# Reading a nanobody interface on a bacterial FAA hydrolase family protein

The target is a bacterial protein of the FAA hydrolase family, or possibly one domain of it: MTLDELSKILTKAPFPALSGNVYCVGRNYTDHVKELKNELPKEPVIFLKAPSALRTMESSPIACADESFHHEIELVLLIGTHIAMGQKADESAIQGITLGLDLTRRDVQNELKAKGLPWTLAKSFAGSGVLHPFVAFPRGKTLDFKLFVNNDLRQTGTSSDMIFDFGFILNFLLKYQDLQPGDIIYTGTPAGVAGFRQGDEFHFESKALGIDARGRL

The starting binder is a nanobody (VHH): QVQLQESGGGLVQPGGSLRLSCAASGSTFGIERMGWYRQDPGKGRELVALIRSGGSTEYAGSVKGRFTISRDNAKNTVYLEMSSLKPEDTAVYYCNAKYTYGDGDDAEFWGQGTQVTVSS

A model of the two together, with the target as the first chain:
Amino acid sequence: MTLDELSKILTKAPFPALSGNVYCVGRNYTDHVKELKNELPKEPVIFLKAPSALRTMESSPIACADESFHHEIELVLLIGTHIAMGQKADESAIQGITLGLDLTRRDVQNELKAKGLPWTLAKSFAGSGVLHPFVAFPRGKTLDFKLFVNNDLRQTGTSSDMIFDFGFILNFLLKYQDLQPGDIIYTGTPAGVAGFRQGDEFHFESKALGIDARGRL
Amino acid sequence: QVQLQESGGGLVQPGGSLRLSCAASGSTFGIERMGWYRQDPGKGRELVALIRSGGSTEYAGSVKGRFTISRDNAKNTVYLEMSSLKPEDTAVYYCNAKYTYGDGDDAEFWGQGTQVTVSS
């Protein structure tokens, strides 16, 4: 599916078309086990996905996926305006938001981490960026979200648990590059990441976003 | 913290059966898999059986067909049904849980162990 075809499904007017820039934030949610060990990060981890990694909810994203692949439900931002590097931004730059999956080759990521190598092959592969269509960004709300797999609740999260809030993430990125209309940002995943197999049914739920939708892994 | 509480061990005759249970409590939402390992004195721990959150299972070759692992996800409890027990199944059995953090790092948690003795 081309980026233009994805944009027609995911970004209906008045949203901008997808630019092809896909920023991803790791290590952005508190976890009670790590919190008790005092192991919280001081800065977000940033990585990218190629636009060819993106899929809609209406197709199995990865052929022959097995439990070495993990799901990661994330809030995903859609940037509505150009912001030059070094300028300050706040949530007014965010035009849309949705739920997505940051599908991860966990065994590959562990090997790359052990060698101190970039995570590209673990995070940016065909089908690794699943997206629900974008909805209007609800200002001033705490954003709940849930992922079910085969009717089992696998992940639940709330935006108030983010270590780095949306504004922090925008301004962190702006230290290094512009943000463009149609840029998207995966903002991290809460606890409960786990393996899945091709053909598993997943279910996104967020009352704050008005999302209640199913897909196939 | 994840805490694991084991029960069901004991003394049994060859050919007999036992059921081990392991209940997980605390911060259980991040548990990706649970299972059983066993250990003789002076030896390393050997995988017996595991079950993943999605329901897939894995067994050591020496116990296939005799042992069955199952999970009650609502209670965060796993069970090991052991049948046709042999003297070589004698060991301390440890419950194990693999917890996977949101960033993909993991940790393992262990129970205290329960003795299974197969002897006439």
């Amino acid at each position: 599916m081309t980026l233009d075809e994805l944009s027609k499904i995911l970004t209906k007017a008045p949203f901008p078309a997808l630019s092809g820039n896909v920023y991803c934030v790791g290590r952005n949610y508190t976890d009670h086990v790590k919190e008790l060990k005092n192991e919280l990060p001081k800065e977000p981890v940033i990585f990218l996905k190629a636009p060819s990694a993106l899929r809609t909810m209406e197709s199995s994203p990865i052929a022959c996926a097995d439990e070495s692949f993990h799901h990661e439900i994330e809030l995903v931002l859609l940037i509505g305006t150009h912001i030059a590097m070094g300028q300050k931004a706040d949530e007014s730059a965010i035009q849309g938001i949705t739920l997505g999956l940051d599908l991860t080759r966990r065994d590959v990521q562990n090997e790359l981490k052990a060698k101190g190598l970039p995570w590209t092959l673990a995070k940016s592969f065909a089908g690794s960026g699943v997206l629900h269509p974008f909805v209007a960004f609800p200002r001033g709300k705490t954003l709940d979200f849930k992922l079910f797999v085969n009717n089992d609740l696998r992940q639940t999260g709330t935006s108030s648990d983010m270590i780095f809030d949306f504004g922090f993430i925008l301004n962190f990125l702006l230290k290094y590059q512009d943000l463009q209309p149609g840029d998207i940002i995966y903002t991290g995943t809460p606890a409960g990441v786990a393996g899945f197999r091709q053909g598993d049914e997943f279910h996104f739920e967020s009352k704050a976003l008005g999302i209640d939708a199913r897909g196939r892994l | 913290q994840v805490q694991l509480q084991e029960s069901g061990g004991g003394l049994v005759q060859p050919g007999g059966s036992l059921r081990l249970s392991c209940a997980a409590s605390g911060s259980t939402f991040g548990i990706e898999r649970m299972g059983w390992y066993r250990q003789d004195p002076g030896k390393g721990r050997e995988l017996v059986a595991l079950i993943r959150s999605g329901g897939s299972t894995e067994y050591a070759g020496s116990v296939k067909g005799r042992f069955t692992i199952s999970r009650d996800n609502a209670k965060n409890t796993v069970y090991l049904e052991m049948s046709s027990l042999k003297p070589e199944d004698t060991a301390v059995y440890y419950c194990n849980a693999k917890y996977t953090y949101g960033d993909g790092d993991d940790a393992e948690f262990w129970g205290q162990g329960t003795q299974v003795t197969v002897s006439s």

Residues are numbered sequentially along each chain, without an antibody numbering scheme. Every structure and every change in binding described here is a computed prediction, and none has been measured.

Where does the nanobody begin? Its CDR1 loop lies against the target strand from Leu153 to Thr156 and the loop from Gly192 to Ala194. CDR2 reaches target Glu67, while CDR3 meets target Asp31 and Val33 and the positively charged Arg27, Lys34 and Lys113. Each variant is built on, and compared with, the best design so far, which we call the reference.

## R52T + S53D + G104A

Binder Arg52 rests against target Glu67. Binder Ser53 grazes target Arg154 and Ala194, and binder Gly104 grazes target Arg106, Gln109, Asn110 and Lys113. Is this variant predicted to be the better binder?

No, it is predicted to be far worse, with no reliable placement on the target. Removing a positive charge and adding a negative one near Glu67 may be unfavorable, but we cannot separate the substitutions.

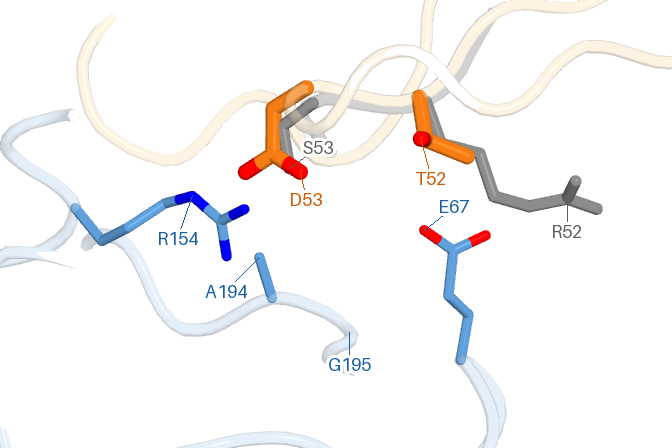
R52T and S53D are overlaid on the reference pose near target Glu67, Arg154 and Ala194, with old side chains gray, new ones orange and target residues blue. In every panel, a dashed line is a polar contact in that particular model; some don't hold up in repeat predictions, and the text doesn't count them.

## R33S

Binder Arg33, in CDR1, has no lasting contact with the target. What does serine do to the computed affinity?

Predicted affinity decreases, and the complex can no longer be placed with confidence. The contacts offer no explanation.

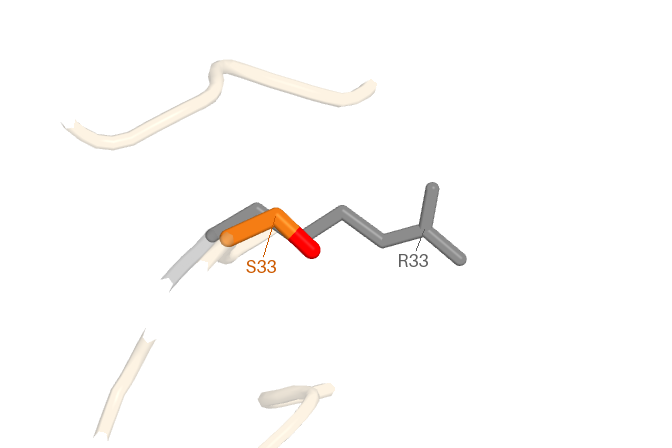
R33S is shown with no target residue close enough to draw.

## R52K

Binder Arg52 leans on target Glu67, and lysine keeps its charge. Would you expect this to enhance affinity, reduce it or leave it alone?

It is predicted to reduce it. Lysine still touches Glu67, and binder Asn73 even gains a hydrogen bond to target Asp152. Arginine's broad, flat tip may suit this pose better.

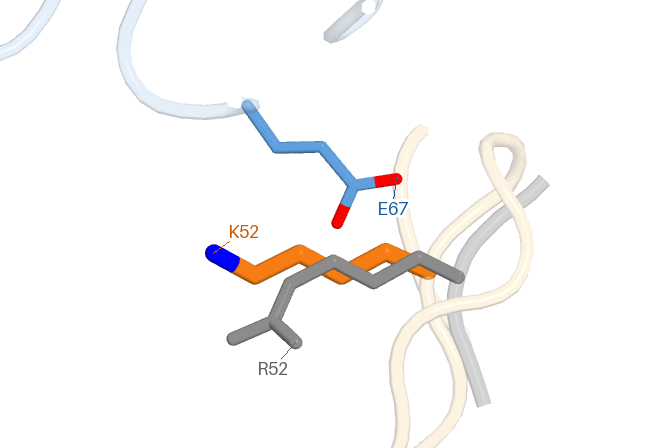
R52K is shown beside target Glu67.

## Y101F

Binder Tyr101, in CDR3, lies against target Asp31, Val33 and Lys34. How would you describe the impact of removing its hydroxyl?

The predicted impact is negative. Phenylalanine keeps the same neighbors, so the contacts leave the cost unexplained.

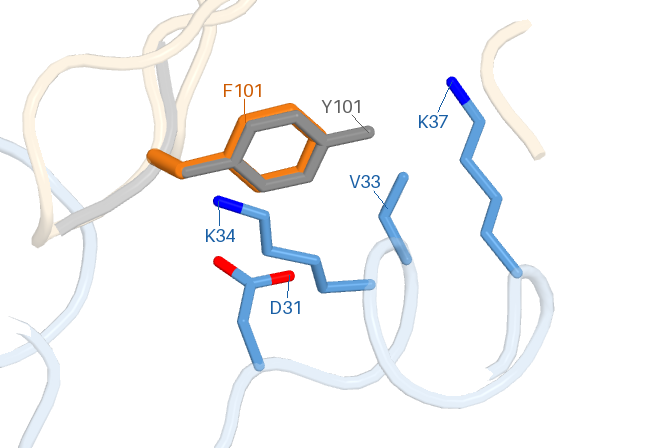
Y101F is shown with target Asp31, Val33 and Lys34.

## F29V

Binder Phe29, in CDR1, covers target Leu153 through Thr156 and touches Gly192. Does the smaller valine make a better predicted binder?

Yes, and the variant becomes the reference. Valine keeps Leu153, Gln155 and Thr156. Binder Ser53 now packs against target Arg154, binder Tyr99 reaches target Ala191, and framework Asn73 hydrogen-bonds to target Asp152. Some contacts go, including those of binder Arg52 with target Glu67 and binder Asp105 with target Lys113. A compact side chain plausibly lets neighboring residues settle against the strand.

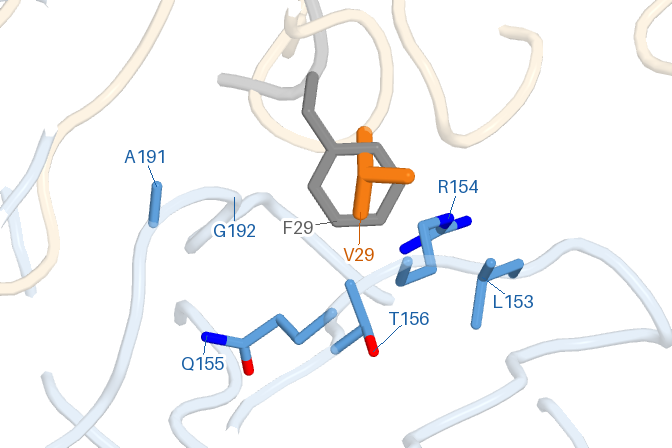
F29V is shown against target Leu153 through Thr156, Ala191 and Gly192.

## E32D

Binder Glu32, in CDR1, touches target Ala194. How does shortening this acid affect affinity?

Computed affinity falls. Aspartate still touches Ala194, and binder Thr100 regains packing with target Val193, but binder Tyr99 and Asp103 lose their packing with target Val33 and Arg27, respectively. The cost may therefore arise in CDR3, away from the substitution.

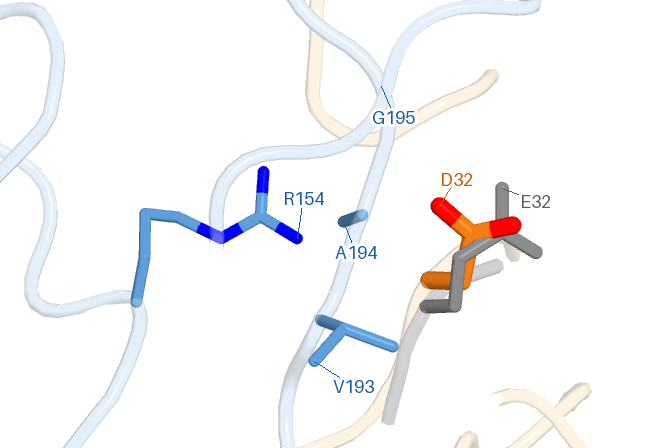
E32D is shown near target Arg154, Val193 and Ala194.

## S27G + S53W + T100F

Binder Ser27 has no stable target contact. Binder Ser53 packs and hydrogen-bonds with target Arg154, and binder Thr100 hydrogen-bonds to the backbone of target Gly192 and Val193. Is this combination likely to enhance affinity, reduce it or be neutral?

It reduces predicted affinity sharply. Trp53 lies against target Arg154 and Ala194, Phe100 meets target His70, Arg106 and Val193, and Gly27 brushes target Glu35. The pose shifts, the hydrogen bonds at position 100 disappear, and binder Val29 leaves target Gln155 and Thr156. The large rings may displace the binder, though neither is tested alone.

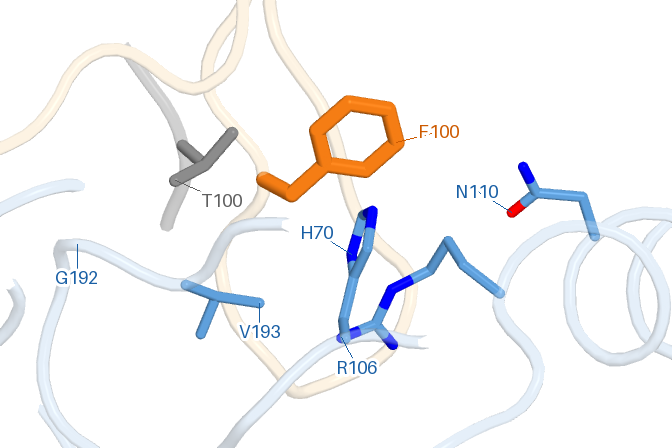
T100F is shown with target His70, Arg106, Gly192 and Val193.

## G30N

Binder Gly30, in CDR1, only skims target Ala191 and Gly192. What impact does an asparagine have?

Most likely a negligible one, by prediction, so the reference stays. Asn30 packs against target Arg154 in a shifted pose. Binder Glu32 and Thr100 gain target His70, while binder Val29 gives up target Gln155 and Thr156. Gains and losses seem to cancel.

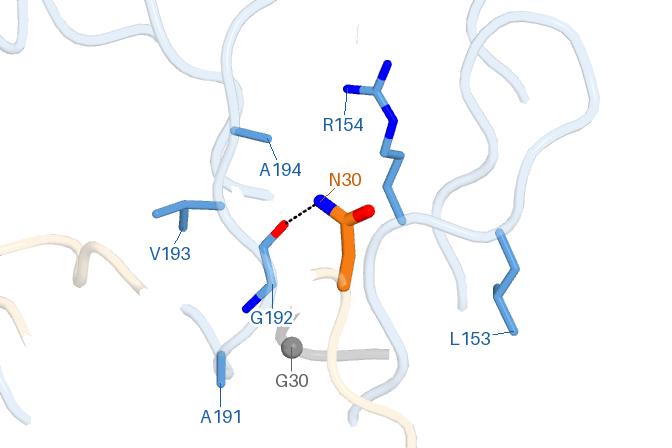
G30N is shown near target Arg154, Ala191 and Gly192.

## Y99R

Binder Tyr99, in CDR3, hydrogen-bonds to target Asp31 and packs against Asp31, Val33 and Ala191. Is the arginine variant predicted to bind better?

Yes, and we carry Y99R forward. Arg99 forms a salt bridge with target Glu35 and lies against Ala191 and Gly192. The pose shifts: binder Thr100 pairs backbone to backbone with target Val193, and binder Tyr101 hydrogen-bonds to the backbone of target Asp31. A long, positive side chain suits this acidic helix, and the reseating of CDR3 may contribute too.

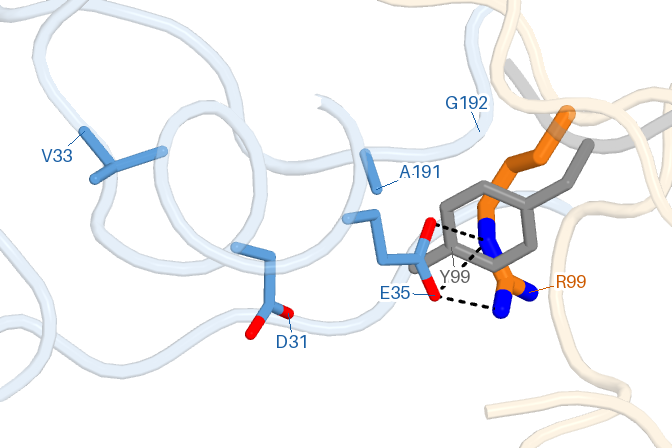
Y99R is shown with target Asp31, Glu35, Ala191 and Gly192.

## Y101M

Binder Tyr101 now nestles among target Asp31, His32, Glu35, Leu36 and Ala191, hydrogen-bonding to Glu35 and the Asp31 backbone. What does methionine do to affinity?

There is no discernible predicted effect, and tyrosine stays. Methionine keeps the packing without those hydrogen bonds, and binder Gly102 loses its bond to target Gln109. In this pose, filling the space appears to matter more than having a hydroxyl.

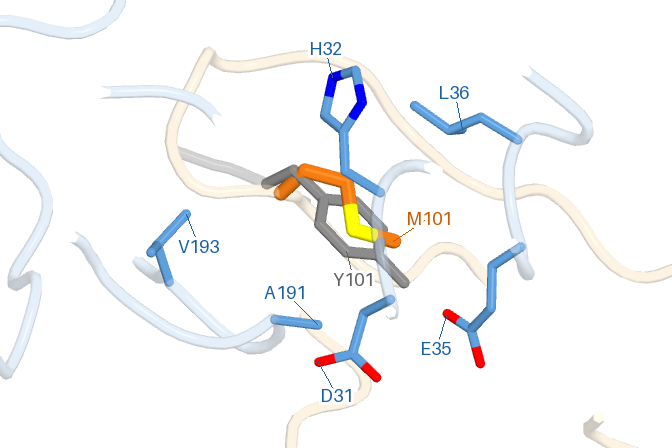
Y101M is shown among target Asp31, His32, Glu35, Leu36 and Ala191.

## E32D + G55Y + T100G

Binder Glu32 touches target Ala194, while binder Gly55, in CDR2, has no regular partner. Binder Thr100 pairs with the backbone of target Gly192 and Val193 and packs against Val193. Would you class this set as enhancing, reducing or neutral?

It is predicted to enhance affinity, and all three substitutions enter the reference. Asp32 keeps Ala194, and Tyr55 just brushes target Asp152. Gly100 gives up the packing but retains the backbone pairing, which glycine may make easier. This variant cannot tell us which change helps, although E32D alone was unfavorable in an earlier background.

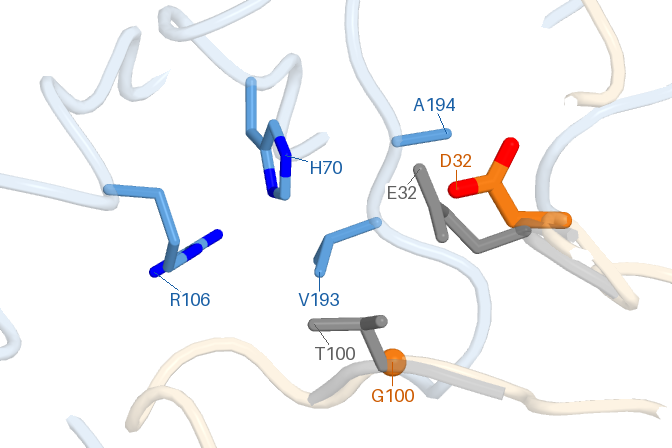
T100G and E32D are shown near target His70, Arg106, Val193 and Ala194.

## R99N + G102N + D106F

Binder Arg99 bridges to target Glu35 and touches Ala191. The backbone of binder Gly102 hydrogen-bonds to target Arg106 and Gln109, and binder Asp106 grazes target Leu36. How would you describe the combined impact?

The prediction is strongly negative, and no dependable pose emerges. Losing the charge at 99 or crowding position 102 could each be responsible, and D106F cannot be excluded.

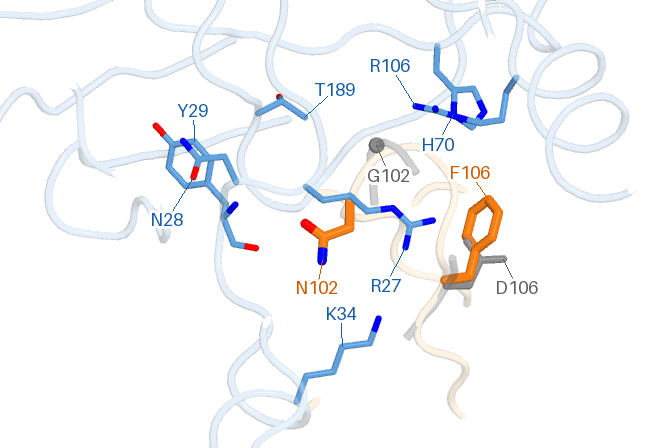
G102N and D106F are shown near target Arg27, Lys34, His70 and Arg106.

## D103K

Binder Asp103, in CDR3, forms a salt bridge with target Arg27 and hydrogen-bonds to His32, while its backbone bonds to target Lys113. Does lysine give a better predicted binder?

No, a far worse one, without a trustworthy pose. Reversing the charge probably turns attraction into repulsion beside Arg27 and Lys113.

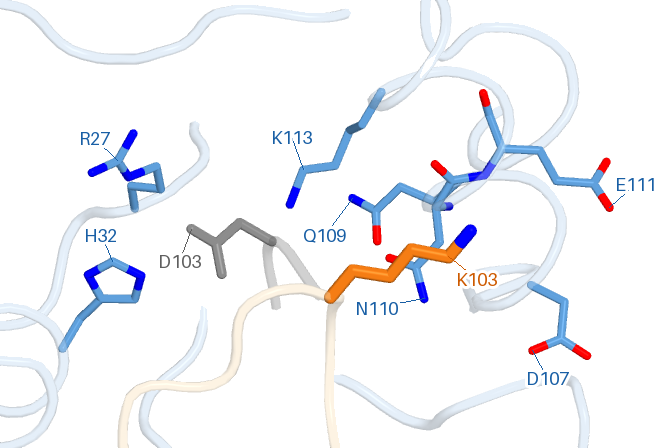
D103K is overlaid on the reference pose near target Arg27, His32 and Lys113.

## G54T

Binder Gly54, in CDR2, sits at the fringe of target Glu67, Arg154 and Arg197. How does threonine affect affinity?

Computed affinity is essentially unchanged, and glycine stays. Thr54 packs against Glu67 and hydrogen-bonds to it. At an interface edge, such a bond may merely replace one with water.

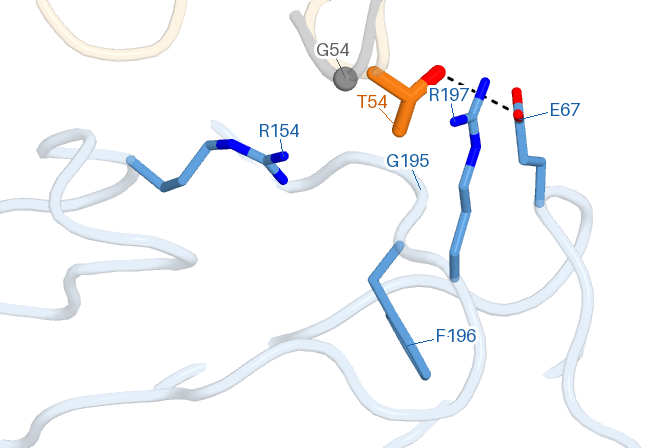
G54T is shown with target Glu67, Arg154 and Arg197.

## R33S in the current reference

Binder Arg33 still has no lasting target contact, but the design around it has changed. Is serine now enhancing, reducing or neutral?

This time it is predicted to be neutral, and arginine is kept. Serine makes no steady contact either, and binder Phe109 loses its packing with target Glu35. Perhaps the revised interface tolerates a change that the starting one could not.

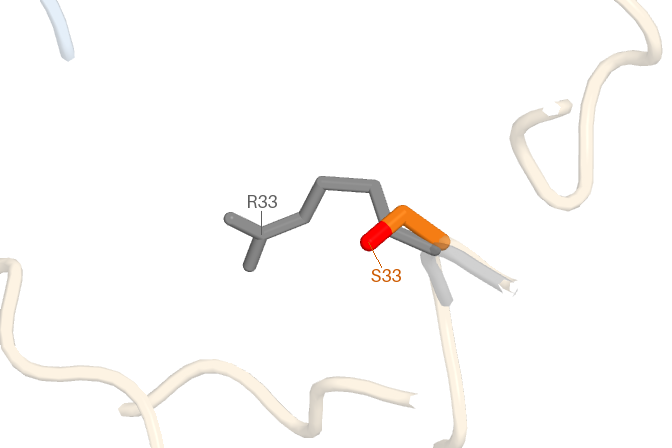
R33S is shown with no target residue near enough to appear.

## G100T

Binder Gly100 pairs with the backbone of target Gly192 and Val193. What is the impact of restoring threonine?

It is predicted to be negative, even though threonine keeps the pairing and adds packing against Val193. This reversal isolates position 100, supporting glycine as a contributor to the earlier combined gain. A branched side chain may strain the loop in this arrangement.

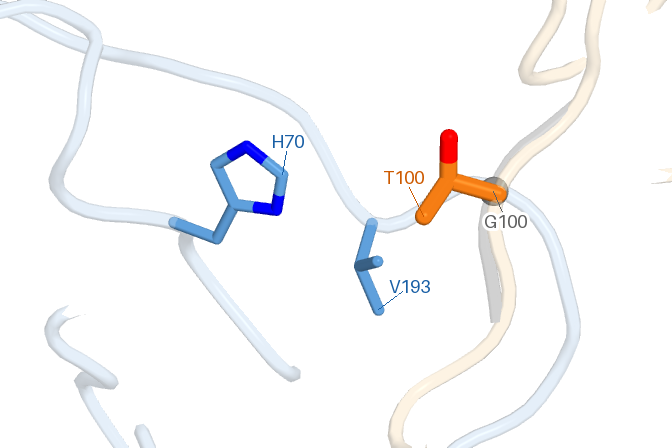
G100T is shown beside target His70 and Val193.

## Y101R

Binder Tyr101 fills the space among target Asp31, His32, Glu35, Leu36 and Ala191. Is arginine predicted to bind better here?

No, it is predicted to be worse. Arg101 forms a salt bridge with Glu35 but abandons the other neighbors, and binder Arg99 loses its own bridge to Glu35. Binder Gly102 also loses target Gln109, and binder Asp103 its packing with target His32. The arginines seem to compete for the same acid.

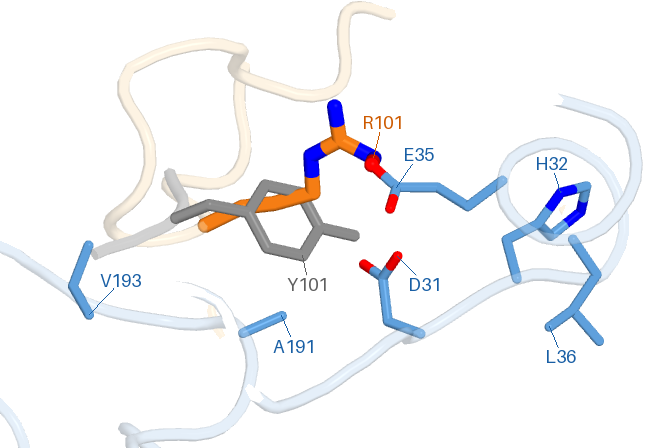
Y101R is shown among target Asp31, His32, Glu35, Leu36 and Ala191.

## G102R

Binder Gly102 hydrogen-bonds through its backbone to target Arg106 and Gln109. What does arginine do to affinity?

Predicted affinity drops steeply, and the binder cannot be placed reliably. There is probably little room for a side chain here, which also fits the variant containing G102N, and a positive charge beside Arg106 may add to the cost.

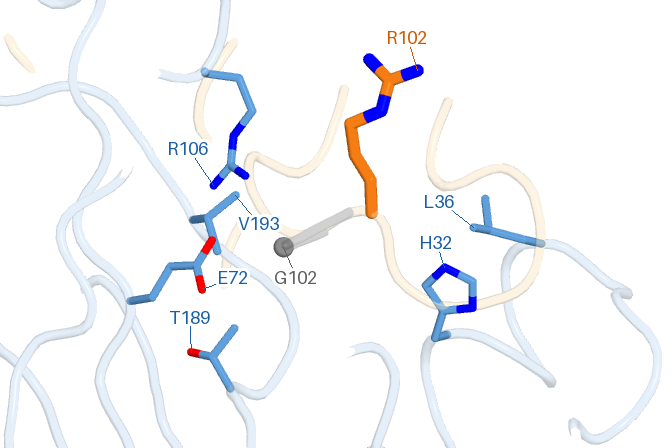
G102R is overlaid on the reference pose near target His32, Leu36, Glu72 and Arg106.

## What this target asks of a binder

The best design carries F29V + E32D + G55Y + Y99R + T100G. It is predicted to bind far better than the start, with a confidently modelled interface.

Its sequence is: QVQLQESGGGLVQPGGSLRLSCAASGSTVGIDRMGWYRQDPGKGRELVALIRSGYSTEYAGSVKGRFTISRDNAKNTVYLEMSSLKPEDTAVYYCNAKRGYGDGDDAEFWGQGTQVTVSS

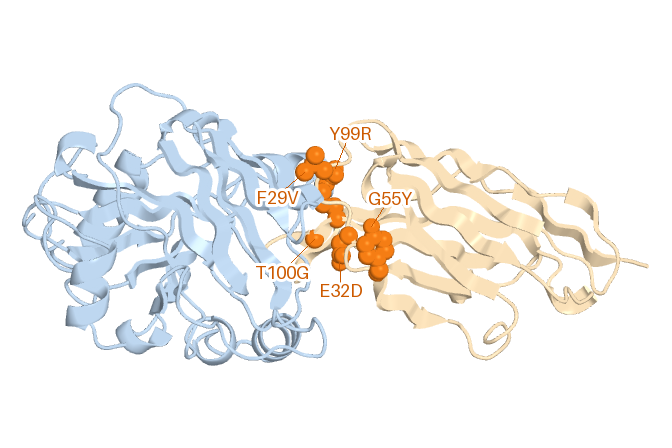
The final complex shows the target in pale blue and the binder in pale orange, with side chains that differ from the start as orange spheres.

The predictions favor an interface carried mainly by binder positions 99 to 103. Position 99 prefers arginine, facing target Glu35. Glycine at 100 lets the backbone pair with target Gly192 and Val193. Position 101 takes tyrosine or methionine to fill the space beside target His32 and Leu36. Glycine at 102 bonds through its backbone to target Arg106 and Gln109, and aspartate at 103 answers target Arg27.

Elsewhere, the predictions favor a compact valine at binder position 29, against the strand around target Gln155. Binder Ser53, Ser56, Asn73 and Asp105 supply polar contacts to target Arg154, Glu67, Asp152 and Lys113, respectively, though none is tested alone. Separate benefits from binder Asp32 and Tyr55 remain unestablished.

The predictions argue against side chains at binder positions 100 and 102, a positive charge at 101 or 103, and, at least in the starting pose, lysine at 52. They favor keeping the CDR3 backbone close and the charges matched, since an added contact alone need not improve computed binding.